# Mutations in a minibinder against ribosomal protein mL38

A phenylalanine on one of the target's strands marks this binding site, where both a strand and a helix of the binder rest against it. The target is mL38, a protein of the large subunit of the mitochondrial ribosome, and the binder is an 80-residue minibinder.

Target sequence: MRVTAPLLSPHQAAQAPEVTYEADEGSLWTLLLTNLDGHLLEPDAEYVHWLVTNIPGNRVTEGQETCPYLPPFPARGSGFHRFAFLLFKQDKRIDFSGDTRPSPCYQLAQRTFHTFDFYKKHQDAMTPAGLAFFQCRWDDSVTRVFHQLLDMREPVFEFVRPPPYHPKQKRFPHRQPLRYLDRYRDSHEPTYGIY

Starting design: GFHIGIISINWKAQQGEMELDPKARWLINSYIMAMAKDAKSEEEFDRVARRTLREMGFTDEEIDERMPYALEFYRRELAR

Structure prediction before any mutation:
């Protein structure tokens, strides 16, 4: 099943967004931005891109920036990455020292994150209040994120697809076909049969 | 900007389609369970789950399609 969701290019998200929501006076909130699809080392892990905690009312800029904003960096050839904004309403001020990342936070290992474990840890003192998805795929601003912020080589996942017996599209021209059926599928498709 | 549920974001986005694969469905189900943590019956859970999905921007048709998976997940948690 597919649903409607916003598409963004990474350069549009170069700076943290203005985020608003309806909030009672005196209430405290947590805002989380996480990448569900892009972890380079651990398939089930996420990257935390932004975590702002103990936000007074709807004034996100007055909150505690527990993890500083990092622009999206969906690697070239890895397809669309799904990002999720999560909003939590807190029952009280919470000590997030166990969730704090350095400022600045430009080592990707420091951004490894599991939303479930984060919520489980704090669930007695906060309640989910919003979940929103958007998608990004590579554009040339991602190269700047890897080189200038992360100070690392940019991973590239472009794959020369073998000519299928029923070719759909030539993304990467290749002069010699690969010889077994699993090579007729996209690099990120499940391994069901021939595709 | 775009607006999803109660969150308003000032980024300028184009409309697109997102796959609801097992990873996205797991996150949605986990979110519904958290919203409905105090539900005492399947009827109360169903009511909370539908409200939650509507606030996320799902249509009534999309909600009806998703509800069997949410109910199955809820029943498994009750059996533990």
């Amino acid at each position: 099943m597919r649903v409607t969701a916003p598409l963004l290019s990474p350069h549009q998200a170069a700076q943290a967004p203005e985020v608003t929501y309806e909030a009672d006076e005196g209430s405290l909130w947590t805002l989380l931005l996480t990448n569900l699809d892009g972890h380079l080392l651990e398939p089930d892990a996420e990257y935390v891109h932004w975590l702002v905690t103990n936000i007074p009312g709807n004034r996100v800029t007055e909150g505690q920036e527990t993890c500083p904003y990092l622009p999206p960096f969906p690697a070239r050839g890895s397809g669309f990455h799904r990002f999720a904004f999560l909003l939590f309403k807190q029952d009280k001020r919470i000590d997030f020292s166990g969730d704090t990342r350095p400022s600045p936070c430009y080592q990707l290992a420091q951004r490894t994150f599991h939303t479930f474990d984060f919520y489980k840890k704090h669930q007695d003192a906060m309640t989910p209040a919003g979940l929103a998805f958007f998608q990004c795929r590579w554009d040339d601003s991602v190269t700047r994120v890897f080189h200038q912020l992360l100070d690392m080589r940019e991973p590239v996942f472009e794959f020369v697809r073998p000519p299928p017996y029923h070719p759909k599209q030539k993304r990467f021209p290749h002069r010699q076909p690969l010889r077994y059926l699993d090579r007729y599928r996209d690099s990120h498709e499940p391994t069901y049969g021939i595709y | 900007g775009f607006h999803i549920g109660i969150i308003s974001i000032n980024w300028k986005a184009q409309q697109g389609e997102m796959e609801l694969d097992p990873k996205a469905r797991w996150l949605i189900n986990s979110y519904i369970m958290a919203m409905a943590k105090d539900a005492k019956s399947e009827e109360e859970f169903d009511r909370v789950a539908r409200r939650t999905l509507r606030e996320m921007g799902f249509t009534d048709e999309e909600i009806d399609e998703r509800m069997p998976y949410a109910l199955e997940f809820y029943r498994r948690e009750l059996a533990r």

All structures and outcomes here are computed, and none comes from an assay. Each design is compared with the template, the best design up to that point.

At the start, binder Met18, Leu27 and Ile28 surround that phenylalanine, target Phe133. The binder's third strand pairs with the target's N-terminal strand, and binder Trp11 lies among target Leu8, Pro17, Tyr69, Phe85 and Phe134.

Design 1. Built from the template, the M18Y/L20I variant is predicted to be the weaker binder. In the template, binder Met18 touches target Val3, Ala5, Arg82, Phe133 and Gln135, while Leu20 in the following loop touches target Val3. The variant has no reliable modelled pose, and the two mutations cannot be separated.

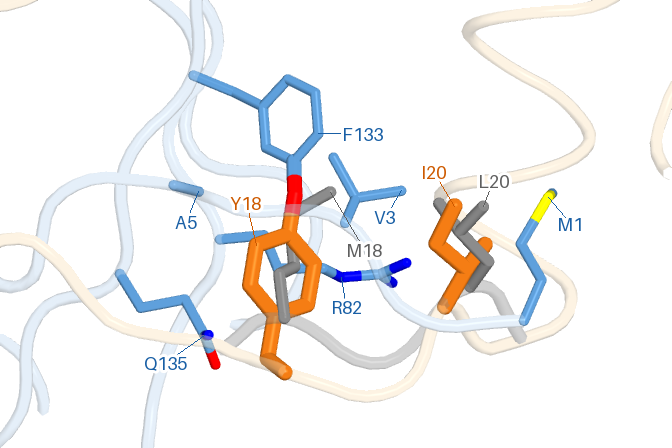
M18Y and L20I, with old side chains in gray, new ones in orange and target residues, including Val3 and Phe133, in blue. Each close-up shows one of several predicted models, with close polar atoms joined by dashes; the text follows the consensus of the predictions, so the two can differ.

Design 2. D21E with E65I is expected to leave the binder less able to bind the target. Binder loop residue Asp21 forms a salt bridge with target Arg82, and Glu65 in the binder's third helix touches target Met1. A longer acid may fit the bridge poorly, but there is no dependable pose to confirm this.

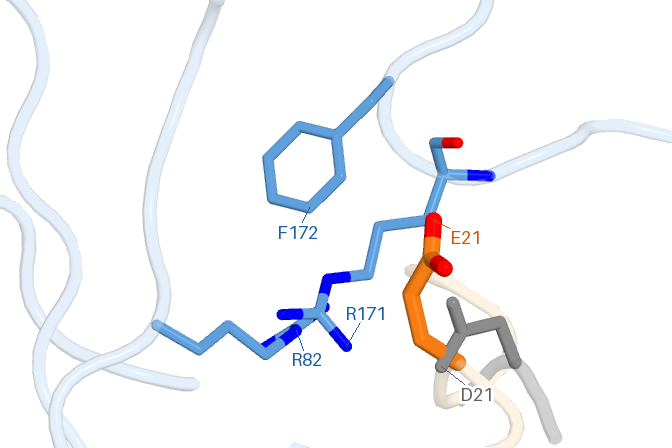
D21E with target Arg82, Arg171 and Phe172.

Design 3. The binder bearing M18W is predicted to hold the target less well than the template. Flexible methionine fits between target Val3, Arg82 and Phe133, where a rigid indole is probably too large. The variant cannot be placed with confidence.

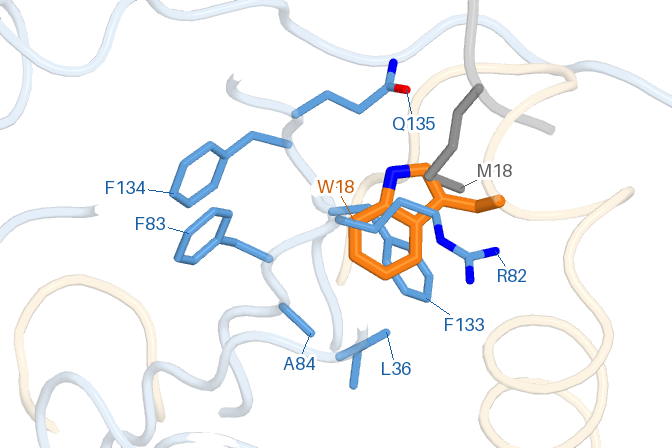
M18W laid onto the template's pose, near target Arg82, Phe133 and Gln135.

Design 4. Against the target, the G16W variant performs worse than the template in the prediction. Gly16, in the binder's third strand, pairs through its backbone with target Ala5. No clear pose emerges with tryptophan, possibly because the paired strands leave little room for it.

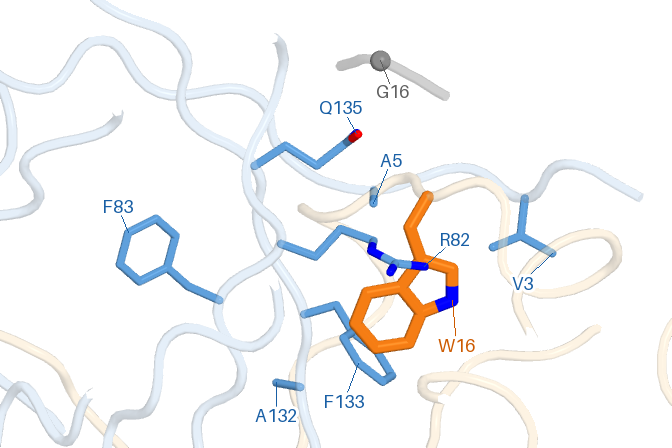
G16W laid onto the template's pose, near target Val3, Ala5 and Phe133.

Design 5. The A13M/A24Y variant is computed to be a weaker binder than the template. Binder loop residue Ala13 rests on target Pro6, and Ala24 in the binder's first helix only grazes target Arg82. Either larger side chain could crowd the interface, though the variant's placement is too uncertain to tell.

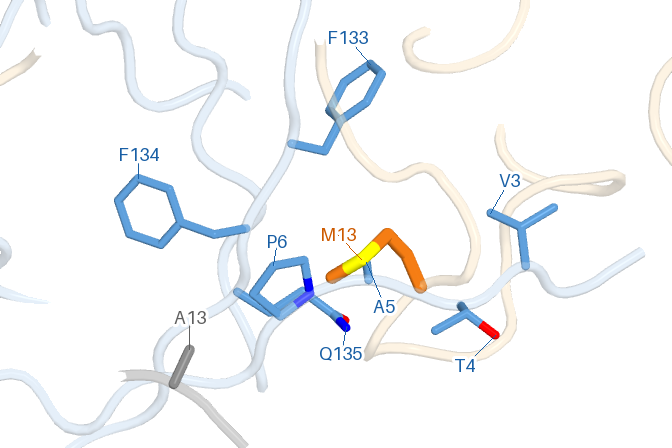
A13M laid onto the template's pose, near target Ala5, Pro6 and Phe134.

Design 6. E17N with E65R is expected to make the binder less able to engage the target. Glu17 in the binder's third strand forms a salt bridge with target Arg2, and binder Glu65 touches target Met1. Neutral asparagine cannot keep that bridge, a plausible cost, but the variant gives no trustworthy pose.

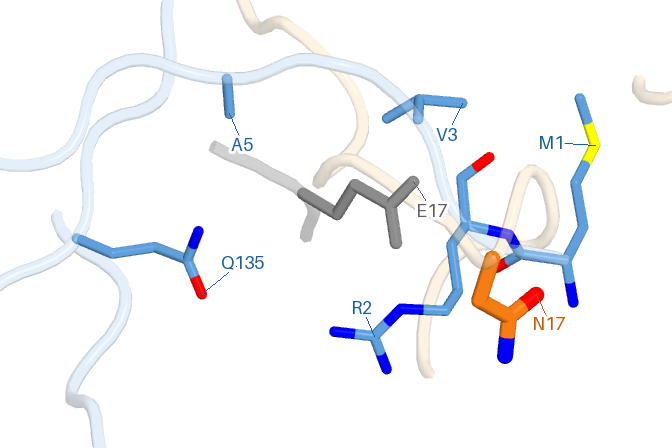
E17N laid onto the template's pose, near target Arg2 and Gln135.

Design 7. The binder bearing E62V is predicted to stick to the target about as well as the template. In the binder's third helix, valine keeps glutamate's contact with target Met1 and adds target Val3. The extra nonpolar contact brings no evident benefit, and the starting design remains the template.

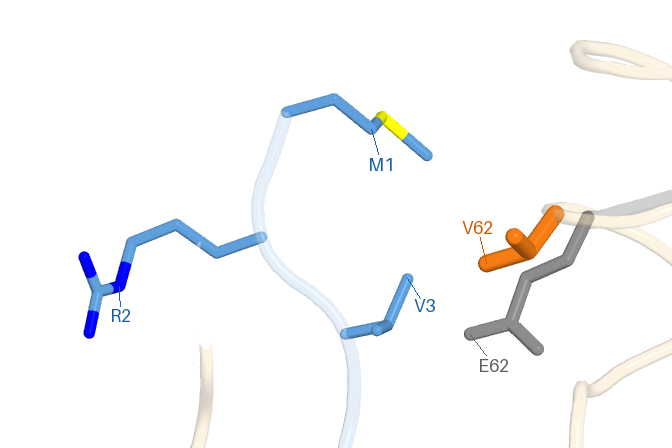
E62V with target Met1, Arg2 and Val3.

Design 8. Against the target, the R66Y variant is computed to perform far better than the template. Both side chains reach from the binder's third helix to target Met1, but an aromatic ring probably suits methionine better than a charged arginine does. Elsewhere, binder Tyr31 gains target Ala129, while binder Glu17 and Lys23 lose some packing. This design becomes the template.

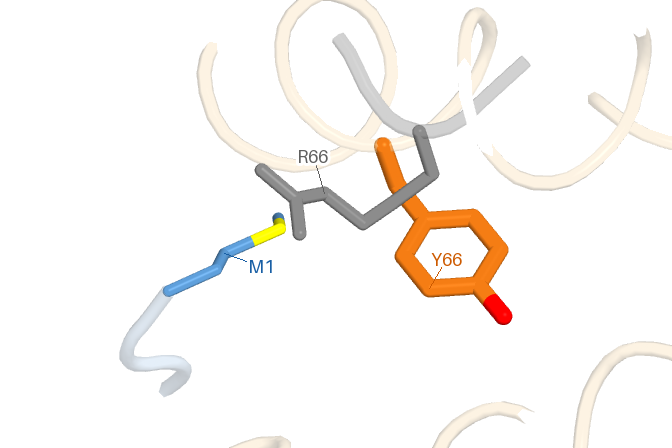
R66Y with target Met1.

Design 9. Built from the new template, the M18L/E62Q variant is predicted to be the weaker binder. Binder Leu18 keeps all of methionine's partners, so the contacts reveal no fault there. In this template, binder Glu62 touches target Val3 and hydrogen-bonds to target Thr4, whereas glutamine reaches only target Met1. Either those lost bonds or leucine's branched shape could be responsible.

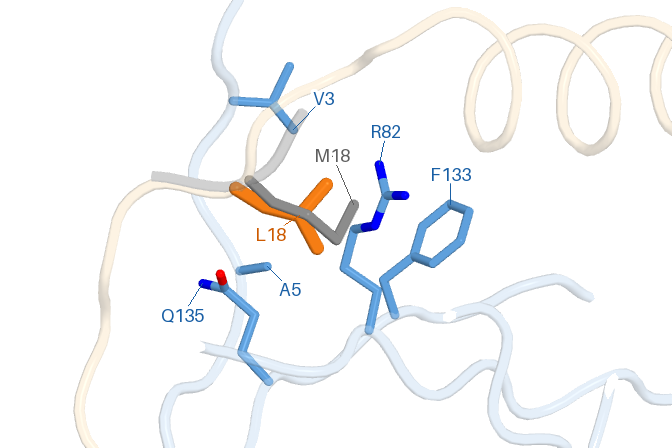
M18L with target Val3, Ala5, Arg82, Phe133 and Gln135.

Design 10. K23G is expected to leave the binder less able to bind. Lys23, in the binder's first helix, forms a salt bridge with target Glu46 and a hydrogen bond to the backbone of target Asp44. Glycine makes no lasting contact and may also loosen the helix.

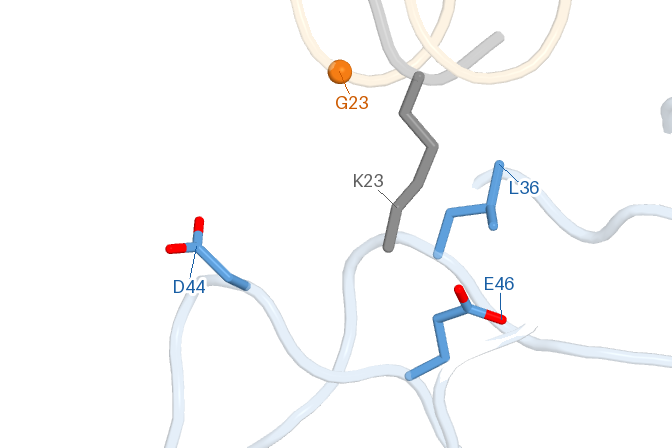
K23G with target Leu36, Asp44 and Glu46.

Design 11. The binder bearing I4Y, I6L and A34Y is predicted to hold the target less well than the template. Tyr4 in the binder's first strand adds target Leu131 and Phe133, and Tyr34 in its first helix adds target Thr127. Binder loop residue Leu6, however, loses isoleucine's packing against target Leu87. That loss or the bulk of the rings may outweigh the added contacts.

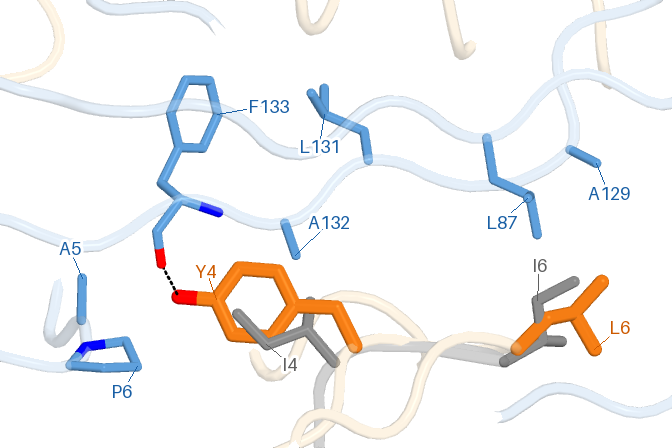
I4Y and I6L with target Pro6, Leu87, Leu131 and Phe133.

Design 12. Against the target, the L20I/E62Q variant is modelled as roughly on par with the template, which is retained. Binder Ile20 keeps leucine's contacts with target Met1 and Val3, and binder Gln62 touches both while giving up the bonds to target Thr4. Tolerance of this pair suggests that replacing binder Met18 is the main cost in designs 1 and 9.

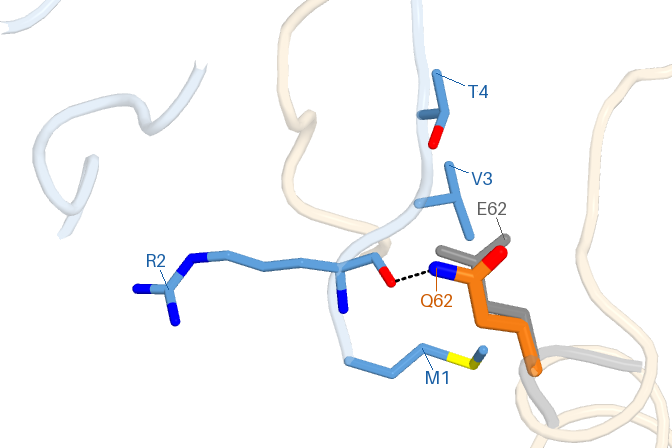
E62Q, with the template laid onto the variant's pose, near target Met1, Val3 and Thr4.

Design 13. The L20F/D21Y/E62D variant is predicted to be a far weaker binder than the template. Binder Phe20 gains target Phe133, but binder Tyr21 merely leans on target Arg82, and the shorter Asp62 loses its hold on target Val3 and Thr4. The missing salt bridge to Arg82 is a likely contributor, although no mutation is isolated.

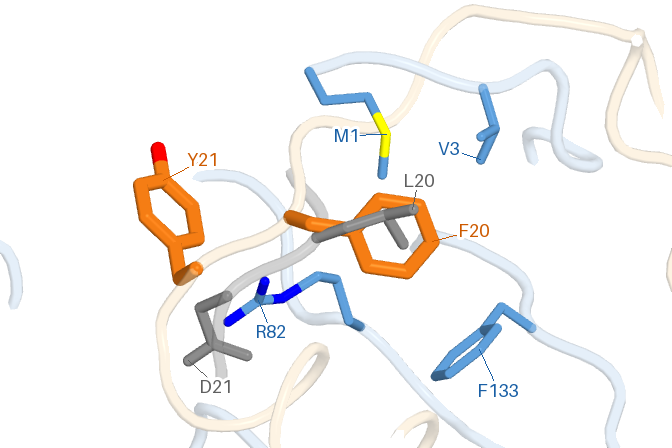
L20F and D21Y with target Met1, Val3, Arg82 and Phe133.

Design 14. Together, Q15H, M18Y and Y66I are expected to leave the binder far less able to bind. Binder His15 still touches target Thr4, and binder Ile66 still touches target Met1, but binder Tyr18 loses target Arg82. Binder Ile4 and Met56 also lose target Pro6 and Phe133, respectively. Adding a ring at position 18 and removing one at 66 may both contribute.

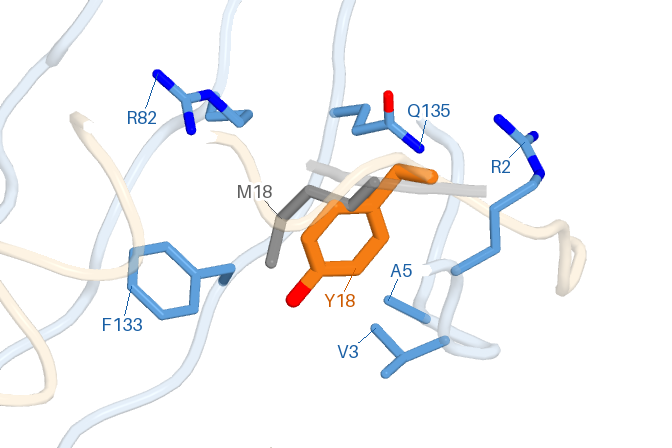
M18Y with target Val3, Ala5, Arg82 and Phe133.

Design 15. The binder bearing Q15W, A24L and E62W is predicted to stick less well than the template. Binder Trp15 spreads from target Thr4 to Ala5 and Pro6, and binder Leu24 presses on target Arg82 and Phe133. Binder Trp62 trades target Val3 and Thr4 for Met1 and Arg2. Binder Glu19, Leu20 and Lys23 lose contacts, suggesting that the added bulk disturbs their fit.

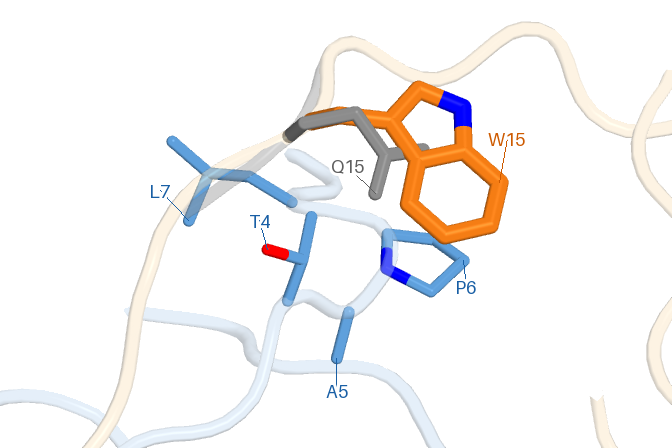
Q15W with target Thr4, Ala5, Pro6 and Leu7.

Design 16. Against the target, the S8R/Y66E variant is computed to perform worse than the template. Arg8 in the binder's second strand keeps the backbone bond to target Thr20 but loses serine's packing there. Binder Glu66 still touches target Met1, while binder Tyr69 no longer does. An acid is probably a poorer partner for methionine than a ring, though S8R may share the cost.

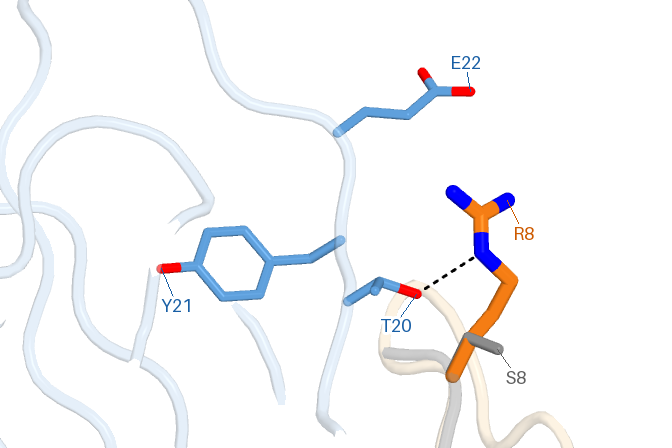
S8R with target Thr20, Tyr21 and Glu22.

Design 17. Built from the template, the I4M/I7L variant is predicted to be the stronger binder by far. Binder Met4 keeps target Pro6 and Ala132 and also reaches Phe133. Tyrosine reaches it too in design 11, so any advantage may lie in methionine's flexibility. Leu7 in the binder's second strand keeps isoleucine's contacts with target Leu87, Gly130 and Leu131. Neither mutation can be credited alone, and both enter the template.

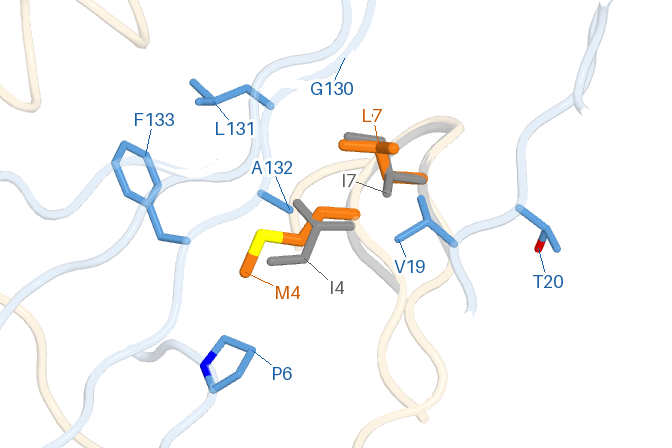
I4M and I7L with target Pro6, Gly130, Leu131 and Phe133.

Design 18. Together, I6G, Q14I and S30R are expected to leave the binder better able to bind. Ile14 in the binder's third strand adds side-chain packing to its backbone bond with target Leu7. Arg30 in the binder's first helix reaches target Tyr119, whereas serine only brushes target Pro128. Binder Gly6 gives up packing against target Tyr21 and Leu87 but may let the loop settle, since binder Gly5 now bonds to the backbone of target Leu131 and binder Leu7 gains target Tyr21 and Phe85. All three mutations are kept, with their separate effects unresolved.

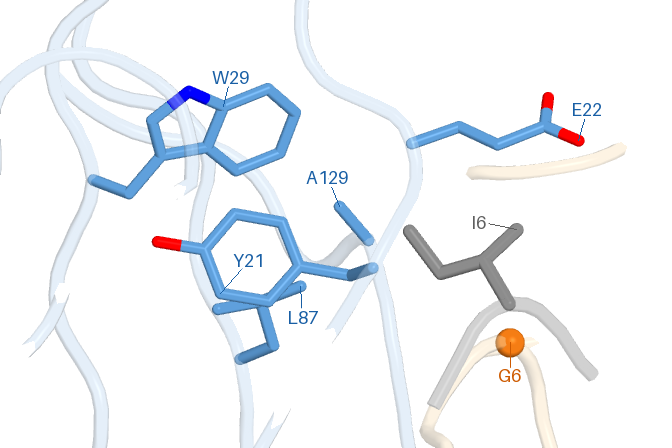
I6G with target Tyr21, Leu87 and Ala129.

Design 18 is the best of the series and is predicted to bind far better than the start. It carries I4M, I6G, I7L, Q14I, S30R and R66Y, and its interface is modelled with confidence.

Final design: GFHMGGLSINWKAIQGEMELDPKARWLINRYIMAMAKDAKSEEEFDRVARRTLREMGFTDEEIDEYMPYALEFYRRELAR

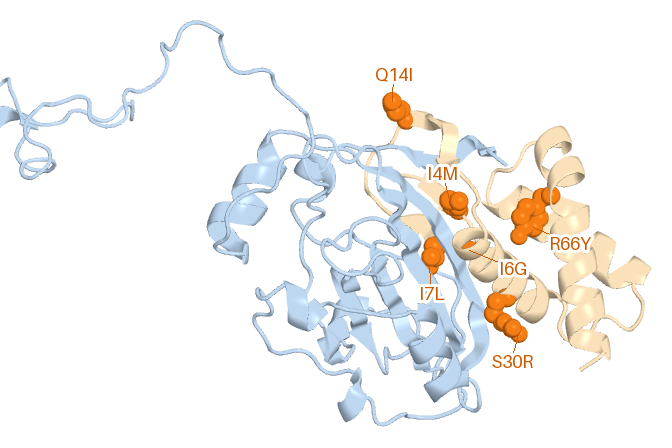
The final complex, with the target in pale blue, the binder in pale orange and side chains that differ from the start as orange spheres.

Against this target, the predictions favor a binder that pairs its backbone with the target's N-terminal strand and surrounds target Phe133 with nonpolar, nonaromatic side chains. Binder Met18 is preferred over every replacement tried, and Met4 with Leu7 is favored as a pair. Tyrosine at binder position 66, against target Met1, gives the clearest single gain, while binder Gly6, Ile14 and Arg30 are favored as a set. Binder Trp11, Leu27 and Tyr31 supply further packing, although no design tests them.

The predictions also favor keeping binder Lys23 opposite target Glu46 and, less certainly, binder Asp21 opposite target Arg82. Modest changes are tolerated at binder positions 20 and 62. They argue against rings at position 18, tryptophan in place of Gly16 and, on evidence from combined mutations only, larger residues at Ala13 and Ala24. Bulky side chains that merely touch more of the target do not reliably improve predicted binding.